Biochemist: The target is a DUF3450 domain-containing protein from Prevotellaceae, possibly just one domain of it, and the binder is an 89-residue minibinder.

Target sequence: MKKLLVVVCTLMLSASAMAQQTIESQITELKQKIEAQQQQLNGLSQRVSEVEQLNVNLRKAMDFGKAITTMQGSNGITYKLISLKGNKAEKSITAIFQMSTTSEMVDMIVSGYEASYVDLYGERQKTEHLTVGNDVMVRVFKDTPTNGRIIFNDVDIDKVKEIKLLRFDVLNGENKESVMFKDLKVEW

Starting binder: GKVPMSEEERRRLVRLFRGLNREVQELREEEGLEDEDIVKFDFGNPAVYADKDGNLLVFKDPDPALRQPGDTVYYYAAKEDTVEQYKYQ

Co-folded model of the target and the binder:
């Protein structure tokens, strides 16, 4: 009788101590999870801030920021030069342009044929690397400006700090017009 | 195959491709190519094949190897002043 009671009490006390130790272990684990979640939240918050800043920078560069220069076209089209940047490592110049319209929609063909710049020495350099959209033609809608890109390769940074003229041709509806941006500085 | 177009879309595209044909004919003269049966002009987007009668076959990609099934292709017939849309095969 007394030996069985002592054994039973010892087993119950041991079970209670194990239950308390399990609860303390669970609390410690929860604290560790809370700290890990806080670190993830801090990391995510920083990534969101970085993406928001990138978004602001992209908007300034593409549509809702300043244009370097503009040209008015027919059918309510406005042509804007957004950026003209050189890449020293690739020996290239990239122009980003934008088309917007006051019309509901304008069908256009933007031509890379004879897309070119004229340097300060009067020499013309052509490119075939004009990209706008991914189709035969471009539709420019009233509230959705359309961007295009022109790349000139094999450019000597020491010779091309400024350009006199950047030109490409478009068909704006039935009519051809030349888009001309004059007296430009290249950002190297 | 041939892709149907609304009448409004067809009228806009006819004007656009009529303008393109005018440019192509000027380029044929400038480059001394009036006697060539078919001449290719690469505008980046698009590539244009033109015959002596002013008919145009217009592709998205200038490189035939990059053309994909389902790409839009246009045919402009200068005499009829019409445009038709097709899917590349």
């Amino acid at each position: 009788m007394k030996k069985l009671l002592v054994v039973v009490c010892t087993l119950m006390l041991s079970a209670s101590a194990m239950a308390q130790q399990t609860i303390e272990s669970q609390i410690t684990e929860l604290k560790q999870k809370i700290e890990a979640q806080q670190q993830q939240l801090n990391g995510l918050s920083q990534r969101v801030s970085e993406v928001e800043q990138l978004n602001v920078n992209l908007r300034k560069a593409m549509d809702f920021g300043k244009a370097i220069t503009t040209m008015q076209g027919s059918n309510g089209i406005t042509y804007k030069l957004i950026s003209l940047k050189g890449n020293k490592a690739e020996k290239s110049i990239t122009a980003i342009f934008q088309m917007s319209t006051t019309s509901e929609m304008v069908d256009m063909i933007v031509s890379g044929y004879e897309a070119s710049y004229v340097d300060l020495y009067g020499e013309r350099q052509k490119t075939e690397h004009l990209t706008v959209g991914n189709d035969v033609m471009v539709r420019v809608f009233k509230d959705t400006p359309t961007n295009g890109r022109i790349i000139f390769n094999d450019v000597d940074i020491d010779k091309v700090k400024e350009i006199k003229l950047l030109r490409f041709d478009v068909l704006n509806g039935e009519n051809k017009e030349s888009v001309m941006f004059k007296d430009l500085k290249v950002e190297w | 195959g041939k892709v149907p177009m609304s009448e409004e879309e067809r009228r806009r595209l006819v004007r656009l491709f009529r303008g393109l044909n005018r440019e192509v004919q000027e380029l044929r003269e400038e480059e001394g190519l009036e006697d060539e049966d078919i001449v290719k002009f690469d505008f980046g987007n698009p590539a244009v094949y033109a015959d002596k009668d002013g008919n145009l076959l217009v592709f998205k990609d200038p490189d035939p190897a990059l053309r994909q099934p389902g790409d839009t292709v246009y045919y402009y017939a200068a005499k009829e002043d019409t445009v038709e849309q097709y899917k590349y095969q």

What is the site like?

Structural biologist: It spans strands and loops, with hydrophobic I109, V136, M137 and L171, a loop carrying Y113, and charged residues including D107, E114, R139, E174 and K176. The binder meets it mainly with its first helix and the loop after its first strand. Every structure and binding effect here, however plausible, is computed rather than measured.

Biochemist: In the first step, binder E31, on the helix, hydrogen-bonds to target Y113. Is the binder improved by E31->Y?

Structural biologist: It appears not; predicted binding worsens sharply. The variant has no reliable placement on the target. Perhaps a bulky ring cannot reproduce the carboxylate's hydrogen bond.

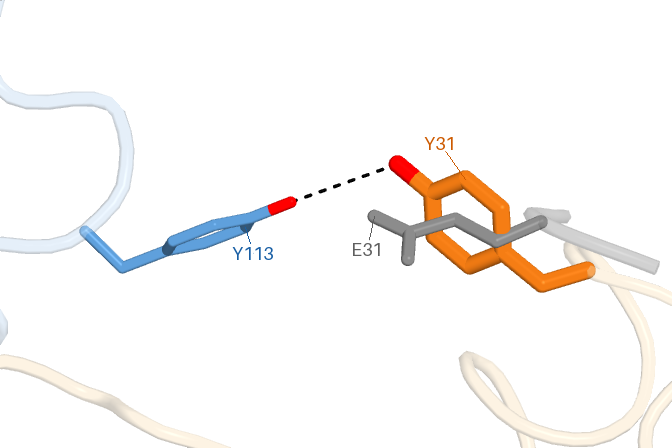
E31->Y beside target Y113, with the old side chain gray, the new one orange and target residues blue. These views use one predicted model apiece and draw its polar contacts as dashes; the text counts only contacts that most of the models share.

Biochemist: Binder G19 only grazes target L171 and E174. Does G19->E favour binding or disfavour it?

Structural biologist: Disfavours it strongly in the prediction, leaving no trustworthy pose. Glycine probably lets the helix lie close, whereas glutamate needs room and brings negative charge toward E174.

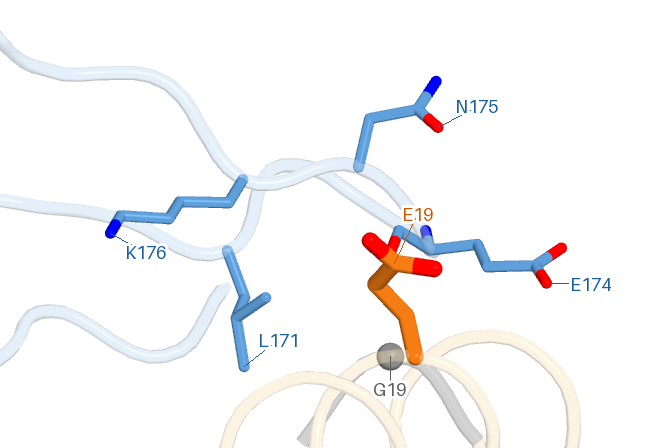
G19->E laid onto the baseline pose, near target L171, E174 and K176.

Biochemist: Binder L16 nestles against target D107, M108, I109, M137 and G173, G19 skims the surface, and loop residue P46 rests on target I109 and V136. Would swapping the baseline for L16->Y + G19->H + P46->L improve our hit?

Structural biologist: No, a large predicted setback, with the binder's position uncertain. Enlarging neighbours 16 and 19 could crowd the helix off the target, but no single mutation can be blamed.

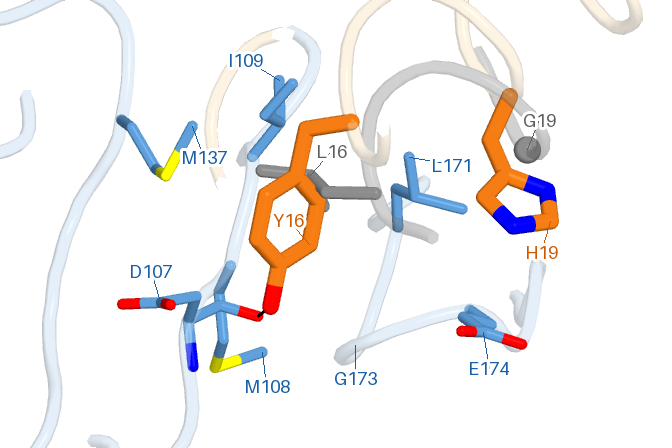
L16->Y and G19->H among target D107, I109, M137, L171 and E174.

Biochemist: Binder R12 lies on target M105 and forms a salt bridge with D107, though it is near the like-charged R139. What's the verdict on R12->W?

Structural biologist: Unfavourable, with much weaker predicted binding and no dependable pose. Tryptophan cannot pair with D107, and arginine's long, slender shape may matter too.

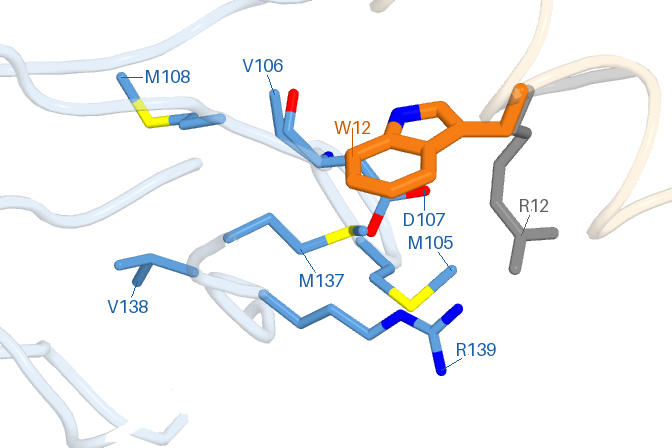
R12->W laid onto the baseline pose, by target M105, D107 and R139.

Biochemist: Binder Y74, on a strand, sits against target V136 and M137. Is the binder improved by Y74->W?

Structural biologist: It appears not; modelled binding is far worse, and no convincing complex emerges. The larger ring may not fit the space tyrosine occupies.

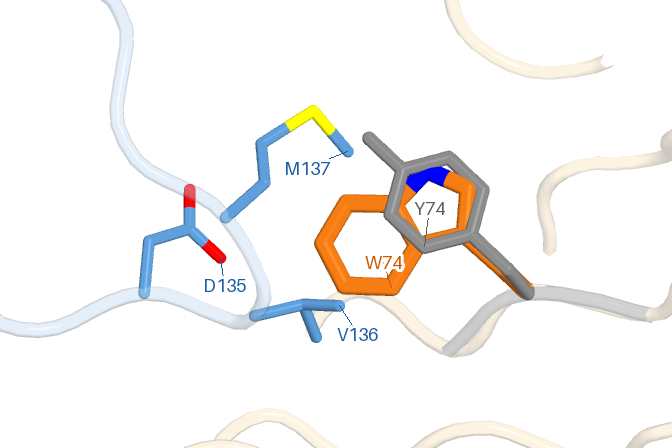
Y74->W laid onto the baseline pose, facing target D135, V136 and M137.

Biochemist: Binder R12 pairs with target D107, R15 brushes target G173 and E174, and F41 leans on target Y113. Does R12->K + R15->Y + F41->Y favour binding or disfavour it?

Structural biologist: Disfavours it heavily, by prediction, and the pose is unresolved. Lysine keeps the charge at 12, but whether its shape or either new tyrosine causes the loss is unclear.

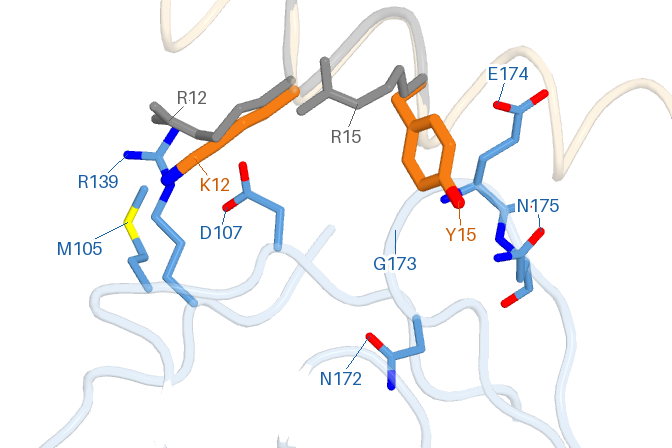
R12->K and R15->Y laid onto the baseline pose, near target D107, G173 and E174.

Biochemist: Binder R18 lies along target E174 and makes a salt bridge with it. Would trading the baseline for R18->Y improve our hit?

Structural biologist: No, we would expect a large setback. No pose is reliable, plausibly because tyrosine offers E174 no positive charge.

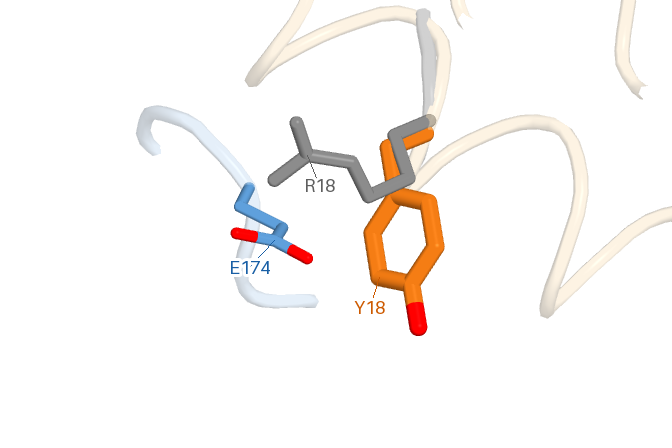
R18->Y laid onto the baseline pose, beside target E174.

Biochemist: Binder R22 also pairs with target E174, as R18 does, with G19 close by. What's the verdict on R18->Y + G19->E + R22->Q?

Structural biologist: Unfavourable: predicted binding is much weaker, with no settled placement. Both salt-bridge partners go and an acid arrives near E174. The first two mutations each fare badly alone, so this says little about R22->Q.

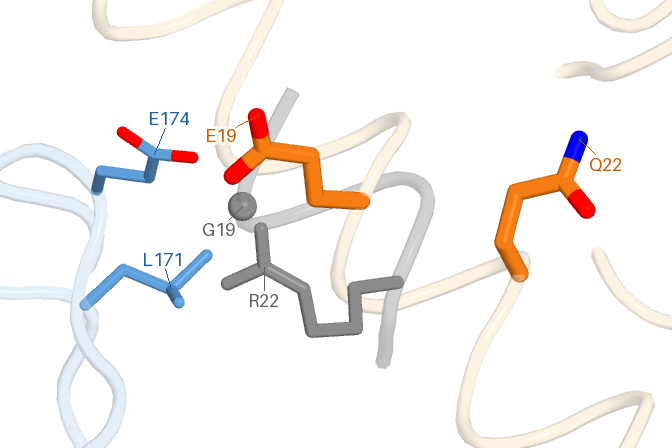
G19->E and R22->Q laid onto the baseline pose, near target L171 and E174.

Biochemist: Binder E30, late in the helix, has no lasting contact with the target. Is the binder improved by E30->R?

Structural biologist: It appears so; predicted binding improves, and this becomes the baseline. R30 forms a salt bridge with target E114, so the charge reversal probably suits this acidic edge. The pose shifts too: binder F17 leaves target V136, and binder E23 approaches the like-charged target D169.

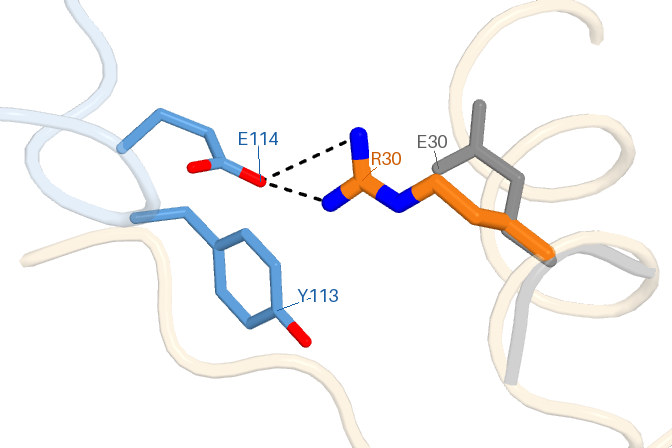
E30->R near target Y113 and E114, with the old binder laid onto the new pose.

Biochemist: On that baseline, binder R18 still pairs with target E174. Does R18->M favour binding or disfavour it?

Structural biologist: Disfavours it greatly in the model, with no credible pose. Methionine is long and flexible but uncharged, suggesting that packing alone cannot replace the salt bridge.

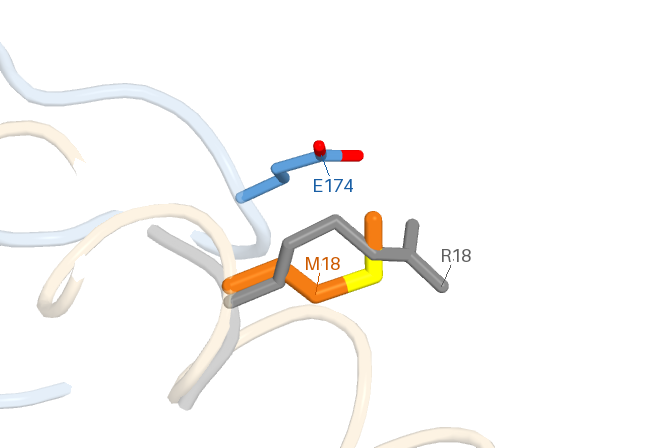
R18->M laid onto the baseline pose, next to target E174.

Biochemist: Binder P46 now rests only on target V136. Would swapping the baseline for P46->F improve our hit?

Structural biologist: Yes, a predicted improvement, and we carry it forward. F46 covers both I109 and V136, likely filling that hydrophobic patch better than proline. Binder F17 also reaches target I109, and binder F43 gains a backbone hydrogen bond to target Y113, although binder F41 loses its contact with that tyrosine.

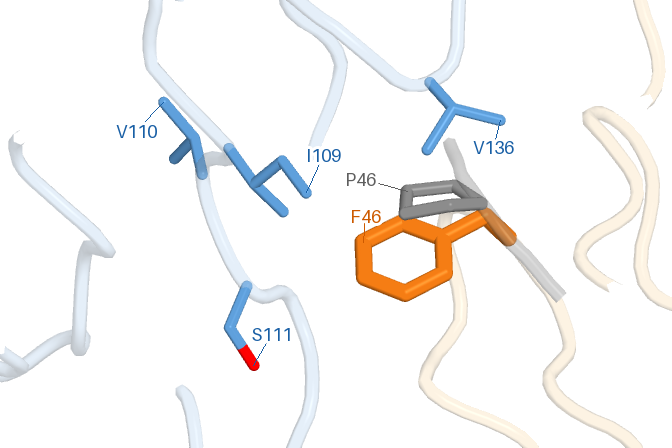
P46->F against target I109, S111 and V136.

Biochemist: Binder L13 touches target M137, E23 has a salt bridge with target K176, and K60 lies on target N134, hydrogen-bonding to its backbone. What's the verdict on L13->I + E23->W + K60->P?

Structural biologist: Favourable: predicted binding improves, and all three join the baseline. In a shifted pose, I13 keeps M137, W23 spreads over target S111, D169, L171 and K176, and P60 meets target V136. Binder F46 also reaches S111. Broader packing may outweigh the lost polar bonds, but this step cannot apportion the credit.

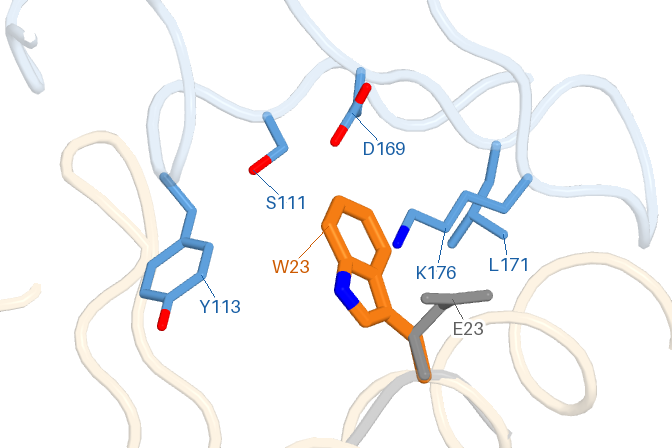
E23->W by target S111, D169, L171 and K176, with the old binder laid onto the new pose.

Biochemist: Binder V3 makes no steady contact, R18 pairs with target E174, and N45 hydrogen-bonds to the backbone of target V110 and G112 while touching L130. Is the binder improved by V3->A + R18->N + N45->A?

Structural biologist: It appears not; computed binding is far worse. A3 stays uninvolved, N18 has no lasting partner, and A45 merely brushes target L130 and T131. Binder R22 also loses its salt bridge to E174. Weakening two polar anchors is the likely cause, though their shares are unknown.

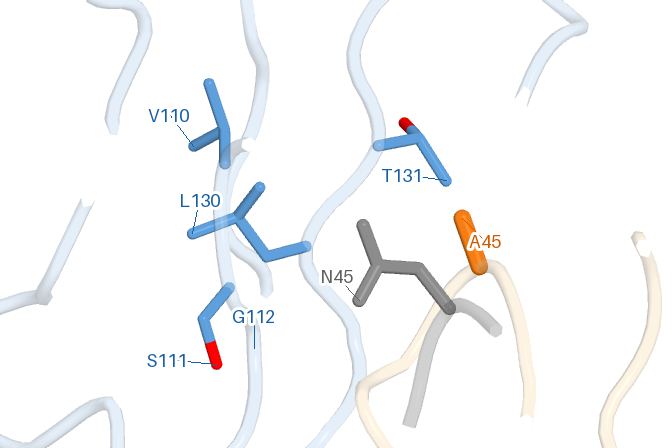
N45->A near target V110, G112, L130 and T131.

Biochemist: Binder F43 lies against target Y113, and its backbone hydrogen-bonds to the backbones of G112 and Y113. Does F43->N favour binding or disfavour it?

Structural biologist: Disfavours it, according to the prediction. N43 still touches Y113, but the pose moves and those backbone bonds disappear. The ring probably holds the loop where they can form.

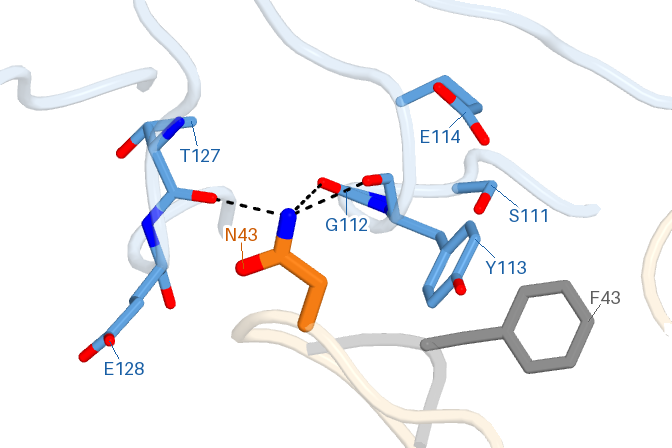
F43->N beside target G112 and Y113.

Biochemist: Binder E84, on a late strand, has no consistent target contact. Would exchanging the baseline for E84->H improve our hit?

Structural biologist: No, it is predicted to be a lateral change, so the baseline stays. The pose shifts, with H84 touching target I23 and binder L57 touching target L30, both outside the main site, while binder R18 stops packing against target E174. These gains and losses may simply cancel.

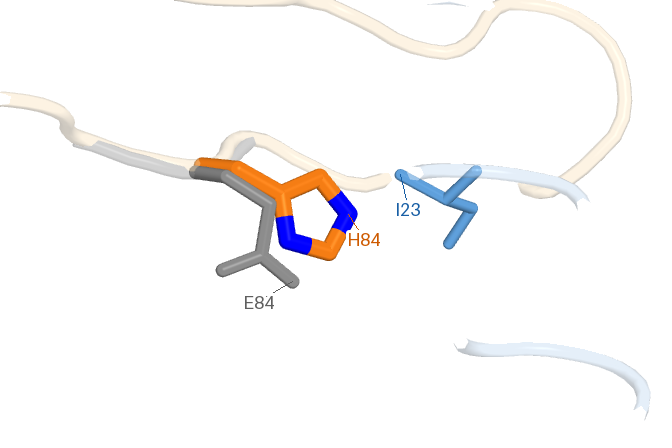
E84->H near target I23, with the old binder laid onto the new pose.

Biochemist: Binder W23 covers target S111, D169, L171 and K176. What's the verdict on W23->K?

Structural biologist: Unfavourable, with weaker predicted binding. K23 gives up that packing and sits near the like-charged K176. Binder L20 also loses target I109, and binder F46 loses S111. This suggests the broad ring is useful, although repulsion could explain part of the drop.

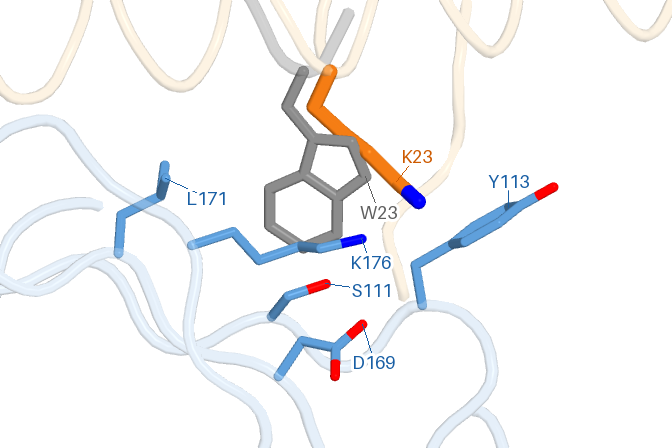
W23->K among target S111, D169, L171 and K176.

Biochemist: Binder L20 sits on target I109 and L171. Is the binder improved by L20->Y?

Structural biologist: It appears not; predicted binding falls steeply. Y20 touches the same residues, but contacts rearrange around it. Binder R18, F46 and P60 lose packing on target E174, S111 and V136 respectively, and binder E31 nears the like-charged target E114. Despite new packing by binder W23 and F43, tyrosine is probably too bulky here.

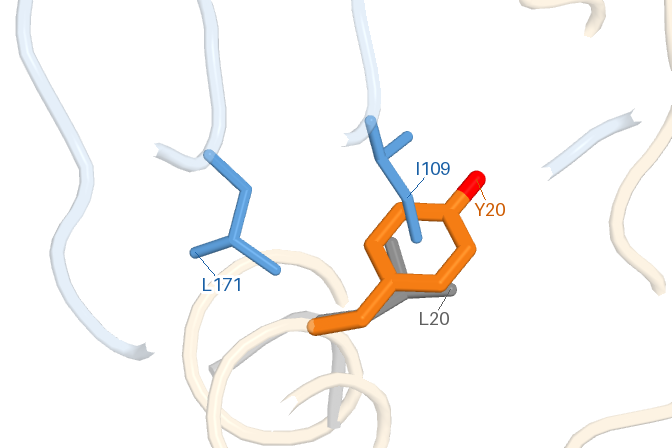
L20->Y against target I109 and L171.

Biochemist: Which design comes out best overall?

Structural biologist: The one carrying L13->I + E23->W + E30->R + P46->F + K60->P. Its predicted binding is far better than the starting design's, and its modelled interface is confident.

Final binder: GKVPMSEEERRRIVRLFRGLNRWVQELREREGLEDEDIVKFDFGNFAVYADKDGNLLVFPDPDPALRQPGDTVYYYAAKEDTVEQYKYQ

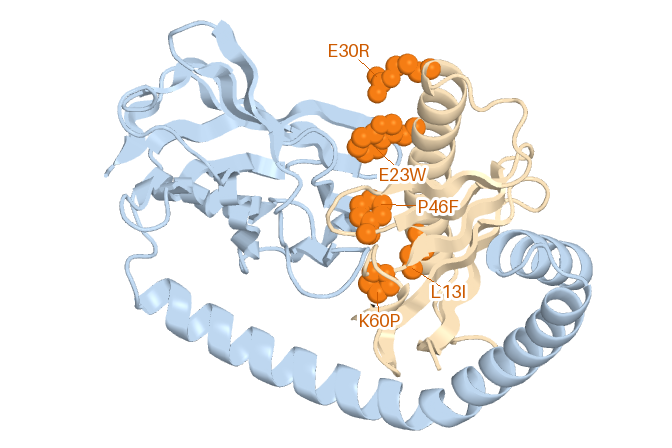
The whole final complex, with the target pale blue, the binder pale orange and side chains that differ from the start as orange spheres.

Biochemist: So what does this target want from a binder?

Structural biologist: The predictions favour a closely fitted hydrophobic centre. Binder L16 and L20 cover target I109 and L171, with I13 on target M137 and glycine at 19 leaving room. Aromatic rings suit binder 23, over target S111 and L171, and binder 46, over I109 and V136. Binder Y74 and P60 flank V136.

Around that centre, they favour arginines facing acids: binder R12 at target D107, and R18 and R22 at target E174. Arginine also suits binder 30, by target E114, although in the final model it hydrogen-bonds to Y113. Binder F43 and N45 fasten the loop to the target backbone between V110 and Y113.

They disfavour removing the charge at binder 12 or 18, an acid at 19, lysine at 23 and losing the ring at 43. Extra bulk also depends on position: rings fare well at 23 and 46, but tyrosine at 20 or 31 and tryptophan at 74 are predicted to cost a great deal.